Student: The target is a DAC domain-containing protein from Halobacteria: MPTPASLDIDYQSHERVKKLIDILKFCLEDISLAFESWDEPYVTGPGLYFAIVSGHTVRNHADPMGANRWPVSTSRDVLDDVDSFYEATTEVARERDGAVVISVDGIVQEQMVRFHDYSSDPNQSTESRIQYADWMGSRHMSAADTSARPDAVTTMTLSAETGRVTVFDDGEYSTTPRDELYQAWQ

The starting binder is: MSKEDFERLFRRFLRFLRRHGASDEEVYEKLLSYFDEHPGVSHPELIKFVLRILREYFDGSEEEEEER

Backbone model:
Amino acid sequence: MPTPASLDIDYQSHERVKKLIDILKFCLEDISLAFESWDEPYVTGPGLYFAIVSGHTVRNHADPMGANRWPVSTSRDVLDDVDSFYEATTEVARERDGAVVISVDGIVQEQMVRFHDYSSDPNQSTESRIQYADWMGSRHMSAADTSARPDAVTTMTLSAETGRVTVFDDGEYSTTPRDELYQAWQ
Amino acid sequence: MSKEDFERLFRRFLRFLRRHGASDEEVYEKLLSYFDEHPGVSHPELIKFVLRILREYFDGSEEEEEER
Repeated sequence: MPTPASLDIDYQSHERVKKLIDILKFCLEDISLAFESWDEPYVTGPGLYFAIVSGHTVRNHADPMGANRWPVSTSRDVLDDVDSFYEATTEVARERDGAVVISVDGIVQEQMVRFHDYSSDPNQSTESRIQYADWMGSRHMSAADTSARPDAVTTMTLSAETGRVTVFDDGEYSTTPRDELYQAWQ
Repeated sequence: MSKEDFERLFRRFLRFLRRHGASDEEVYEKLLSYFDEHPGVSHPELIKFVLRILREYFDGSEEEEEER
């Protein structure tokens, strides 16, 4: 086994994080497309907010989001038990509110949170410019803001209003409206 | 689950698999076999099976078949 230990470990960790991100995005896209009532009045669709972080706690920059928790009956290791993760994700998307915090090793924090505003923190760097757009609601703006934190790898949202899927990286975003998701999945 | 839905899911899964170097034929056969063994499988159950396949490639549980 050829292991310059640091090189192989760094490469595998990078690849595992990319795979984690792909699984999360796949779940958002599937949930968006599986819901058929986006155009019906008075119907709120599934919504999700993932924050992938490099640390194991966000207590200093997030508050508990009430009693919203990742379901206790499921594994909190995304990669170890993807069945339970998908079930929990579909439940949370329809029934829970707040950001789901996931560490880079794929562990889901049970307590869902509301992040403090990073852009208004006077002790934070101003080098990151956060890109807001007119279509963004509060969940999108929180995800964009949080993605600019030094310990945030990426954030992602599924819009409960439209089914739009957005990925944020260091305050920049890539977004796919639902009709474009549908075409991409064809 | 309709055949059209199965084909859409398979194409989406192919895009993920190709990014990670997985064998298209192996995954297609696993999905088709599962679909044949579970007539009437719900969308959520099929997605969970897809995610299990993807997870296997992440963990390198296919040691004999490194990537292609």

Tutor: All structures and outcomes here come from computation, not from measurement.

Student: What does R15E+I47V+R55K do?

Tutor: It scores above the start, which has no reliable predicted placement, and becomes the working design. In the binder's third helix, V47 sits against the target's D30 and Y86, and K55 against its D80. E15, in the first helix, makes no lasting contact. No single change can take the credit.

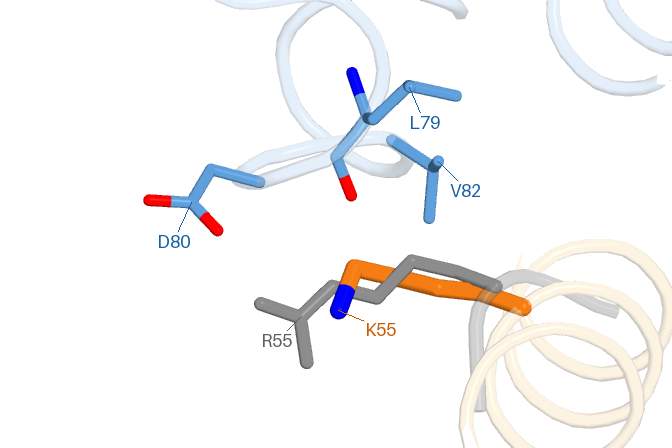
R55K near target L79, D80 and V82, with the old side chain gray, the new one orange and target residues blue. The close-ups each come from a single predicted structure, whose polar contacts are dashed; the text follows the consensus of the predictions, so the two can differ.

Student: What about F16A?

Tutor: Predicted affinity falls. F16, in the first helix, lies against the target's D22 and F26. Alanine probably covers too little of that surface, and the binding position becomes uncertain.

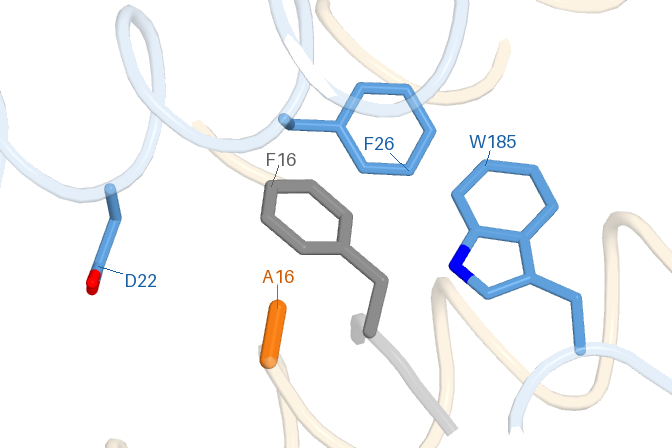
F16A with target D22, F26 and W185.

Student: And F16S?

Tutor: This mutant scores far below the working design and has no dependable placement. Serine is small and also polar, likely a poor partner for the ring of target F26.

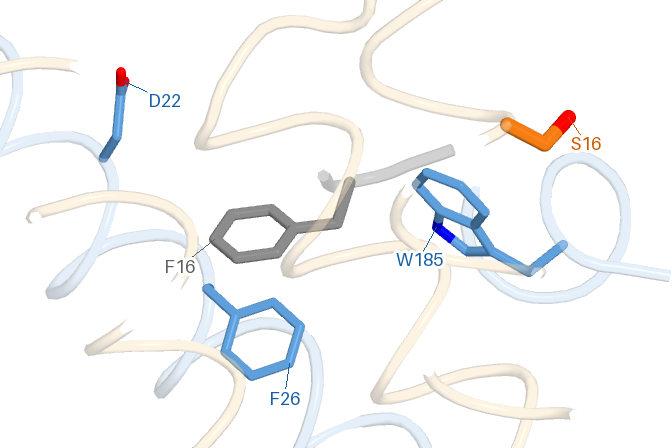
F16S, overlaid on the earlier pose, with target D22, F26 and W185.

Student: How does R8Q+E15K+H43F fare?

Tutor: It is predicted to be very harmful. Binder R8 only grazes target W185 and Q186, and E15 has no regular partner. H43, in the third helix, touches target A34 and hydrogen-bonds to D30, a bond phenylalanine cannot make. That may explain why the pose becomes unreliable, but the other changes could contribute.

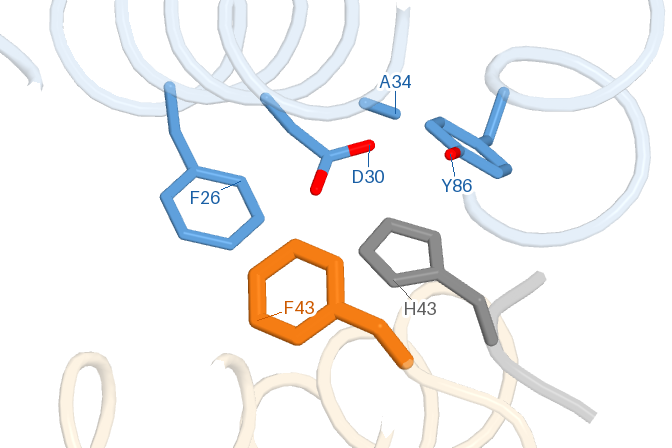
H43F, overlaid on the earlier pose, with target F26, D30, A34 and Y86.

Student: What happens with R12Q?

Tutor: Predicted affinity drops, and the placement is unclear. R12, in the first helix, rests on target W185. Glutamine is shorter and uncharged, so it may suit that ring and the acidic surroundings less well.

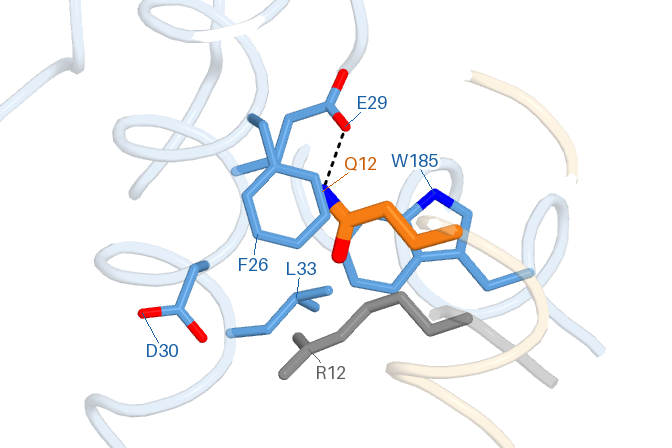
R12Q with target F26, E29, D30, L33 and W185.

Student: And R19Y?

Tutor: It scores below the working design, without a trustworthy pose. Binder R19 has no persistent contact at this stage, so contacts don't explain the loss. Its positive charge may be useful near target D22.

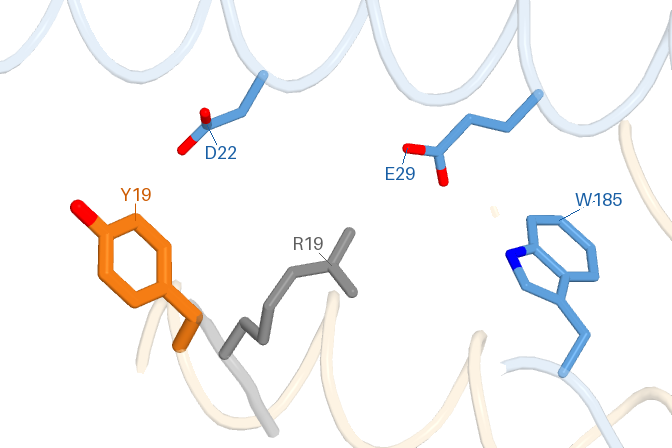
R19Y with target D22, E29 and W185.

Student: What does H20Y+L51K do?

Tutor: Predicted affinity falls sharply, and the binder has no clear position. Its H20 hydrogen-bonds to target D22, while its L51 nestles among target F26, V82 and Y86. Tyrosine may be too long for that bond, and lysine brings charge to a hydrophobic patch. Either could be responsible.

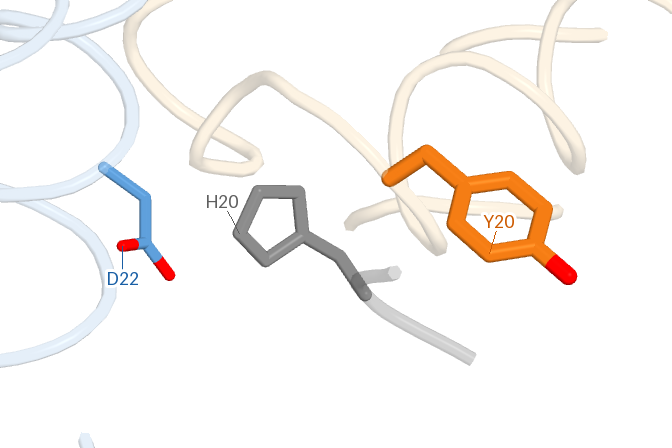
H20Y, overlaid on the earlier pose, with target D22.

Student: How about F16H?

Tutor: The change is predicted to be strongly harmful, leaving the pose in doubt. Histidine keeps a ring, but a polar one, which suggests that the contact with target F26 depends on hydrophobic character.

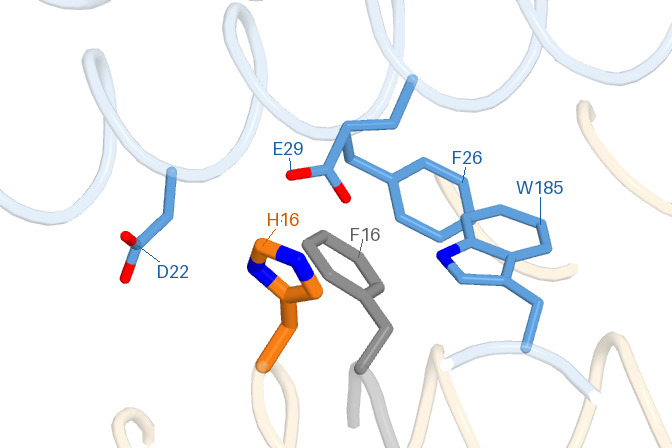
F16H with target D22, F26, E29 and W185.

Student: And K55Y?

Tutor: It scores lower, with no firm placement. Binder K55 lies against target D80 in an acidic stretch, where a flexible, positive side chain plausibly fits better than a neutral ring.

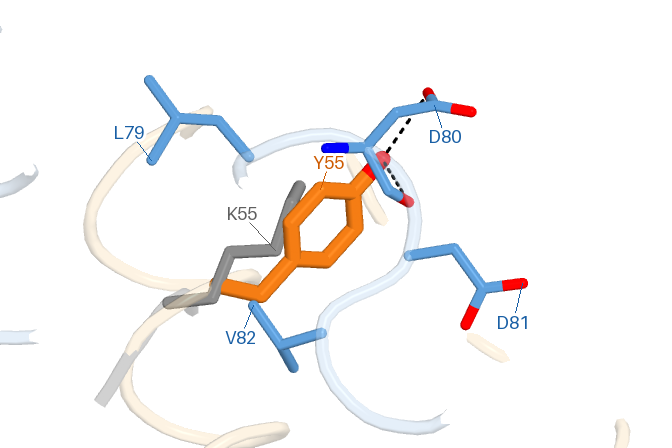
K55Y with target L79, D80, D81 and V82.

Student: What comes of F16R+R68K?

Tutor: Predicted affinity falls, and the pose is unresolved. Binder R68, at the chain's end, has no stable contact. Replacing F16's hydrophobic ring beside target F26 with a charged group is the likelier cause, though this mutant doesn't separate the two.

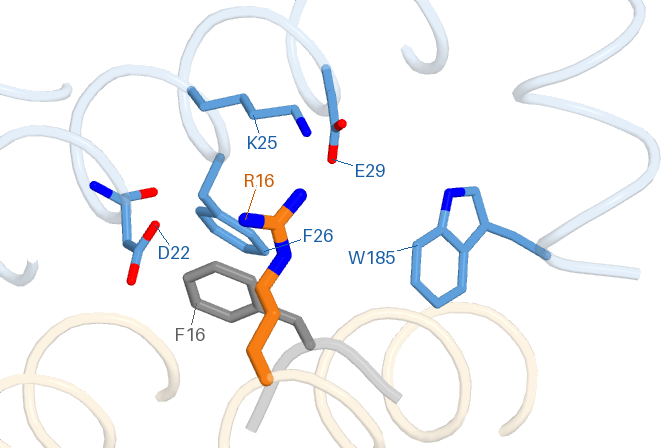
F16R, overlaid on the earlier pose, with target D22, K25, F26, E29 and W185.

Student: What about F16V?

Tutor: It is predicted to be harmless, scoring about level, and is not carried forward. Valine only brushes target D22 and F26, but binder V50 now reaches F26 and binder R11 meets target Q186, perhaps compensating. Position 16 seems to need a nonpolar side chain larger than alanine, though not necessarily a ring.

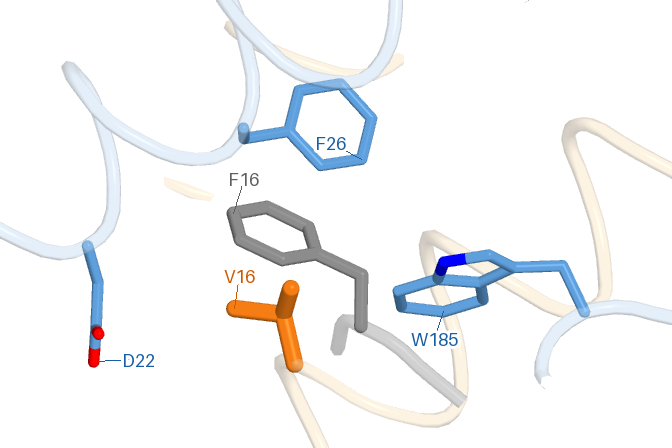
F16V with target D22, F26 and W185.

Student: And F58L?

Tutor: Predicted affinity rises greatly, and this becomes the working design. F58, in the third helix, presses against target K19 and I23, whereas leucine touches them and L79 only lightly. Elsewhere, binder R12 gains a hydrogen bond to the backbone of target F26 and a contact with E29, and binder H20 reaches target I23. The smaller side chain may let the first helix settle more snugly.

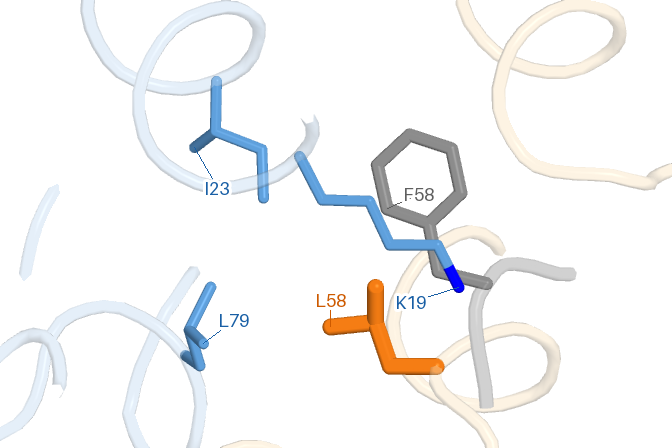
F58L with target K19, I23 and L79.

Student: How does V47T+D59R do?

Tutor: It scores above the working design and replaces it. Threonine, shaped like valine, keeps the contacts with target D30 and Y86 and adds a hydrogen bond to D30. Binder D59 has no lasting partner, while R59 skims target D80, bringing positive charge to the acidic stretch. Binder K55 gains salt bridges to target D81 and D83, and L54 meets target V82. In exchange, binder R12 loses its hold on target F26, and K48 leaves target D83. Either change, or both, could account for the gain.

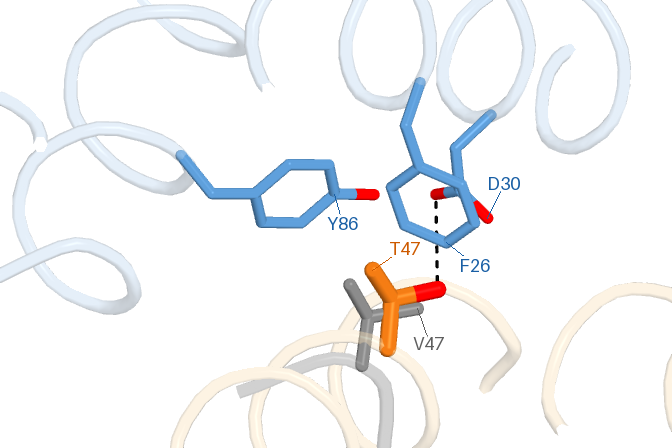
V47T with target F26, D30 and Y86.

Student: What does L9H+R11M+F13Y do?

Tutor: It scores far lower and has no convincing pose. In the first helix, L9 lightly touches target L33 and Y182, R11 lies on W185, and F13 meets F26. Added polarity at binder positions 9 and 13 may disturb these hydrophobic contacts, but losing R11 could matter too.

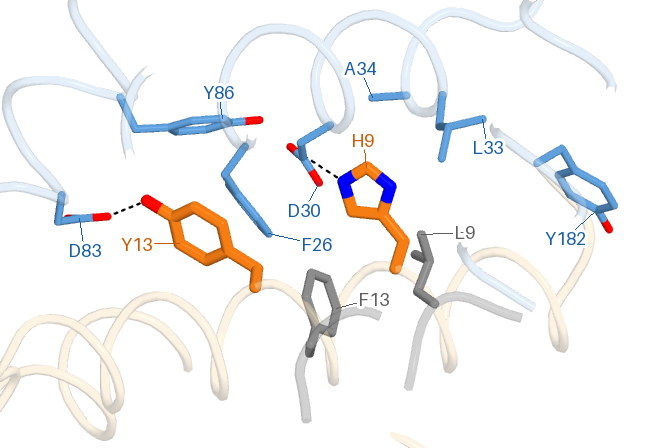
L9H and F13Y with target F26, D30, L33, A34, D83, Y86 and Y182.

Student: And E4Q+K48V?

Tutor: Predicted affinity is essentially unchanged, so the working design stays. Binder position 4 has no consistent contact either way. V48 still touches target Y86 and E87 but cannot form K48's salt bridge to E87, and binder K55 loses its bridge to target D81. A new bridge from binder R52 to target D83, and a contact from P44 to target A34, may offset this.

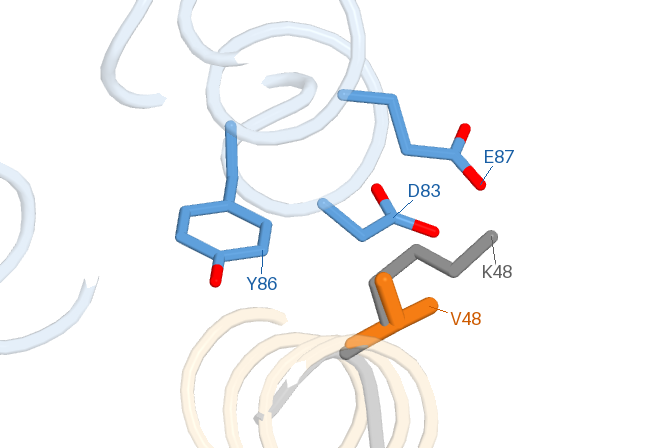
K48V with target D83, Y86 and E87.

Student: What about L9R?

Tutor: It is predicted to be highly harmful, with the placement again uncertain. Binder L9's contact with target L33 and Y182 is slight, so it hardly explains a loss this large. A long, charged side chain may fit poorly there or disturb the binder's own core.

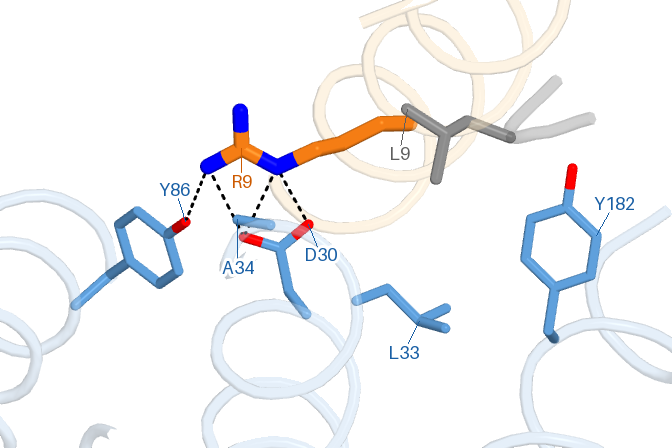
L9R with target D30, L33, A34, Y86 and Y182.

Student: Which design is best overall?

Tutor: The one carrying R15E+I47T+R55K+F58L+D59R relative to the start. It scores far above the start and has a confidently predicted interface: MSKEDFERLFRRFLEFLRRHGASDEEVYEKLLSYFDEHPGVSHPELTKFVLRILKEYLRGSEEEEEER

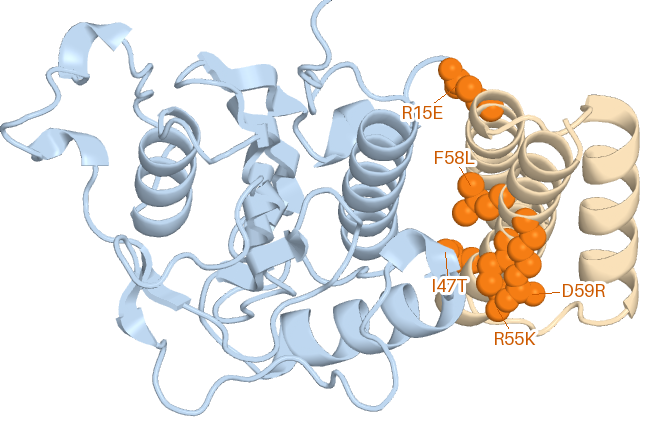
The final complex, with the target pale blue, the binder pale orange and side chains that differ from the start as orange spheres.

Student: What does this target want from a binder?

Tutor: The predictions favor a hydrophobic center, with binder F13, F16, L51 and L54 covering the patch formed by target I23, F26, V82 and Y86. Valine is tolerated at binder position 16, and leucine is preferred to phenylalanine at 58, beside target L79.

Around that center, they favor hydrogen bonds from binder H20 to target D22, and from H43 and T47 to target D30, although these positions change only in combined mutants. Positive side chains suit the acidic rim: binder R12 pairs with target E29, R19 with D22, and K55 with D81 and D83. Binder K48's bridge to target E87 appears dispensable. At the edges, binder R8 and R11 lie on target Y182 and W185, and binder E62 pairs with target R16.

The predictions argue against tiny or polar side chains at binder position 16, arginine at 9, and trading the positive charge for glutamine at 12 or tyrosine at 19 or 55. Less certainly, they discourage charge at 51 and replacing either interface histidine with a larger ring.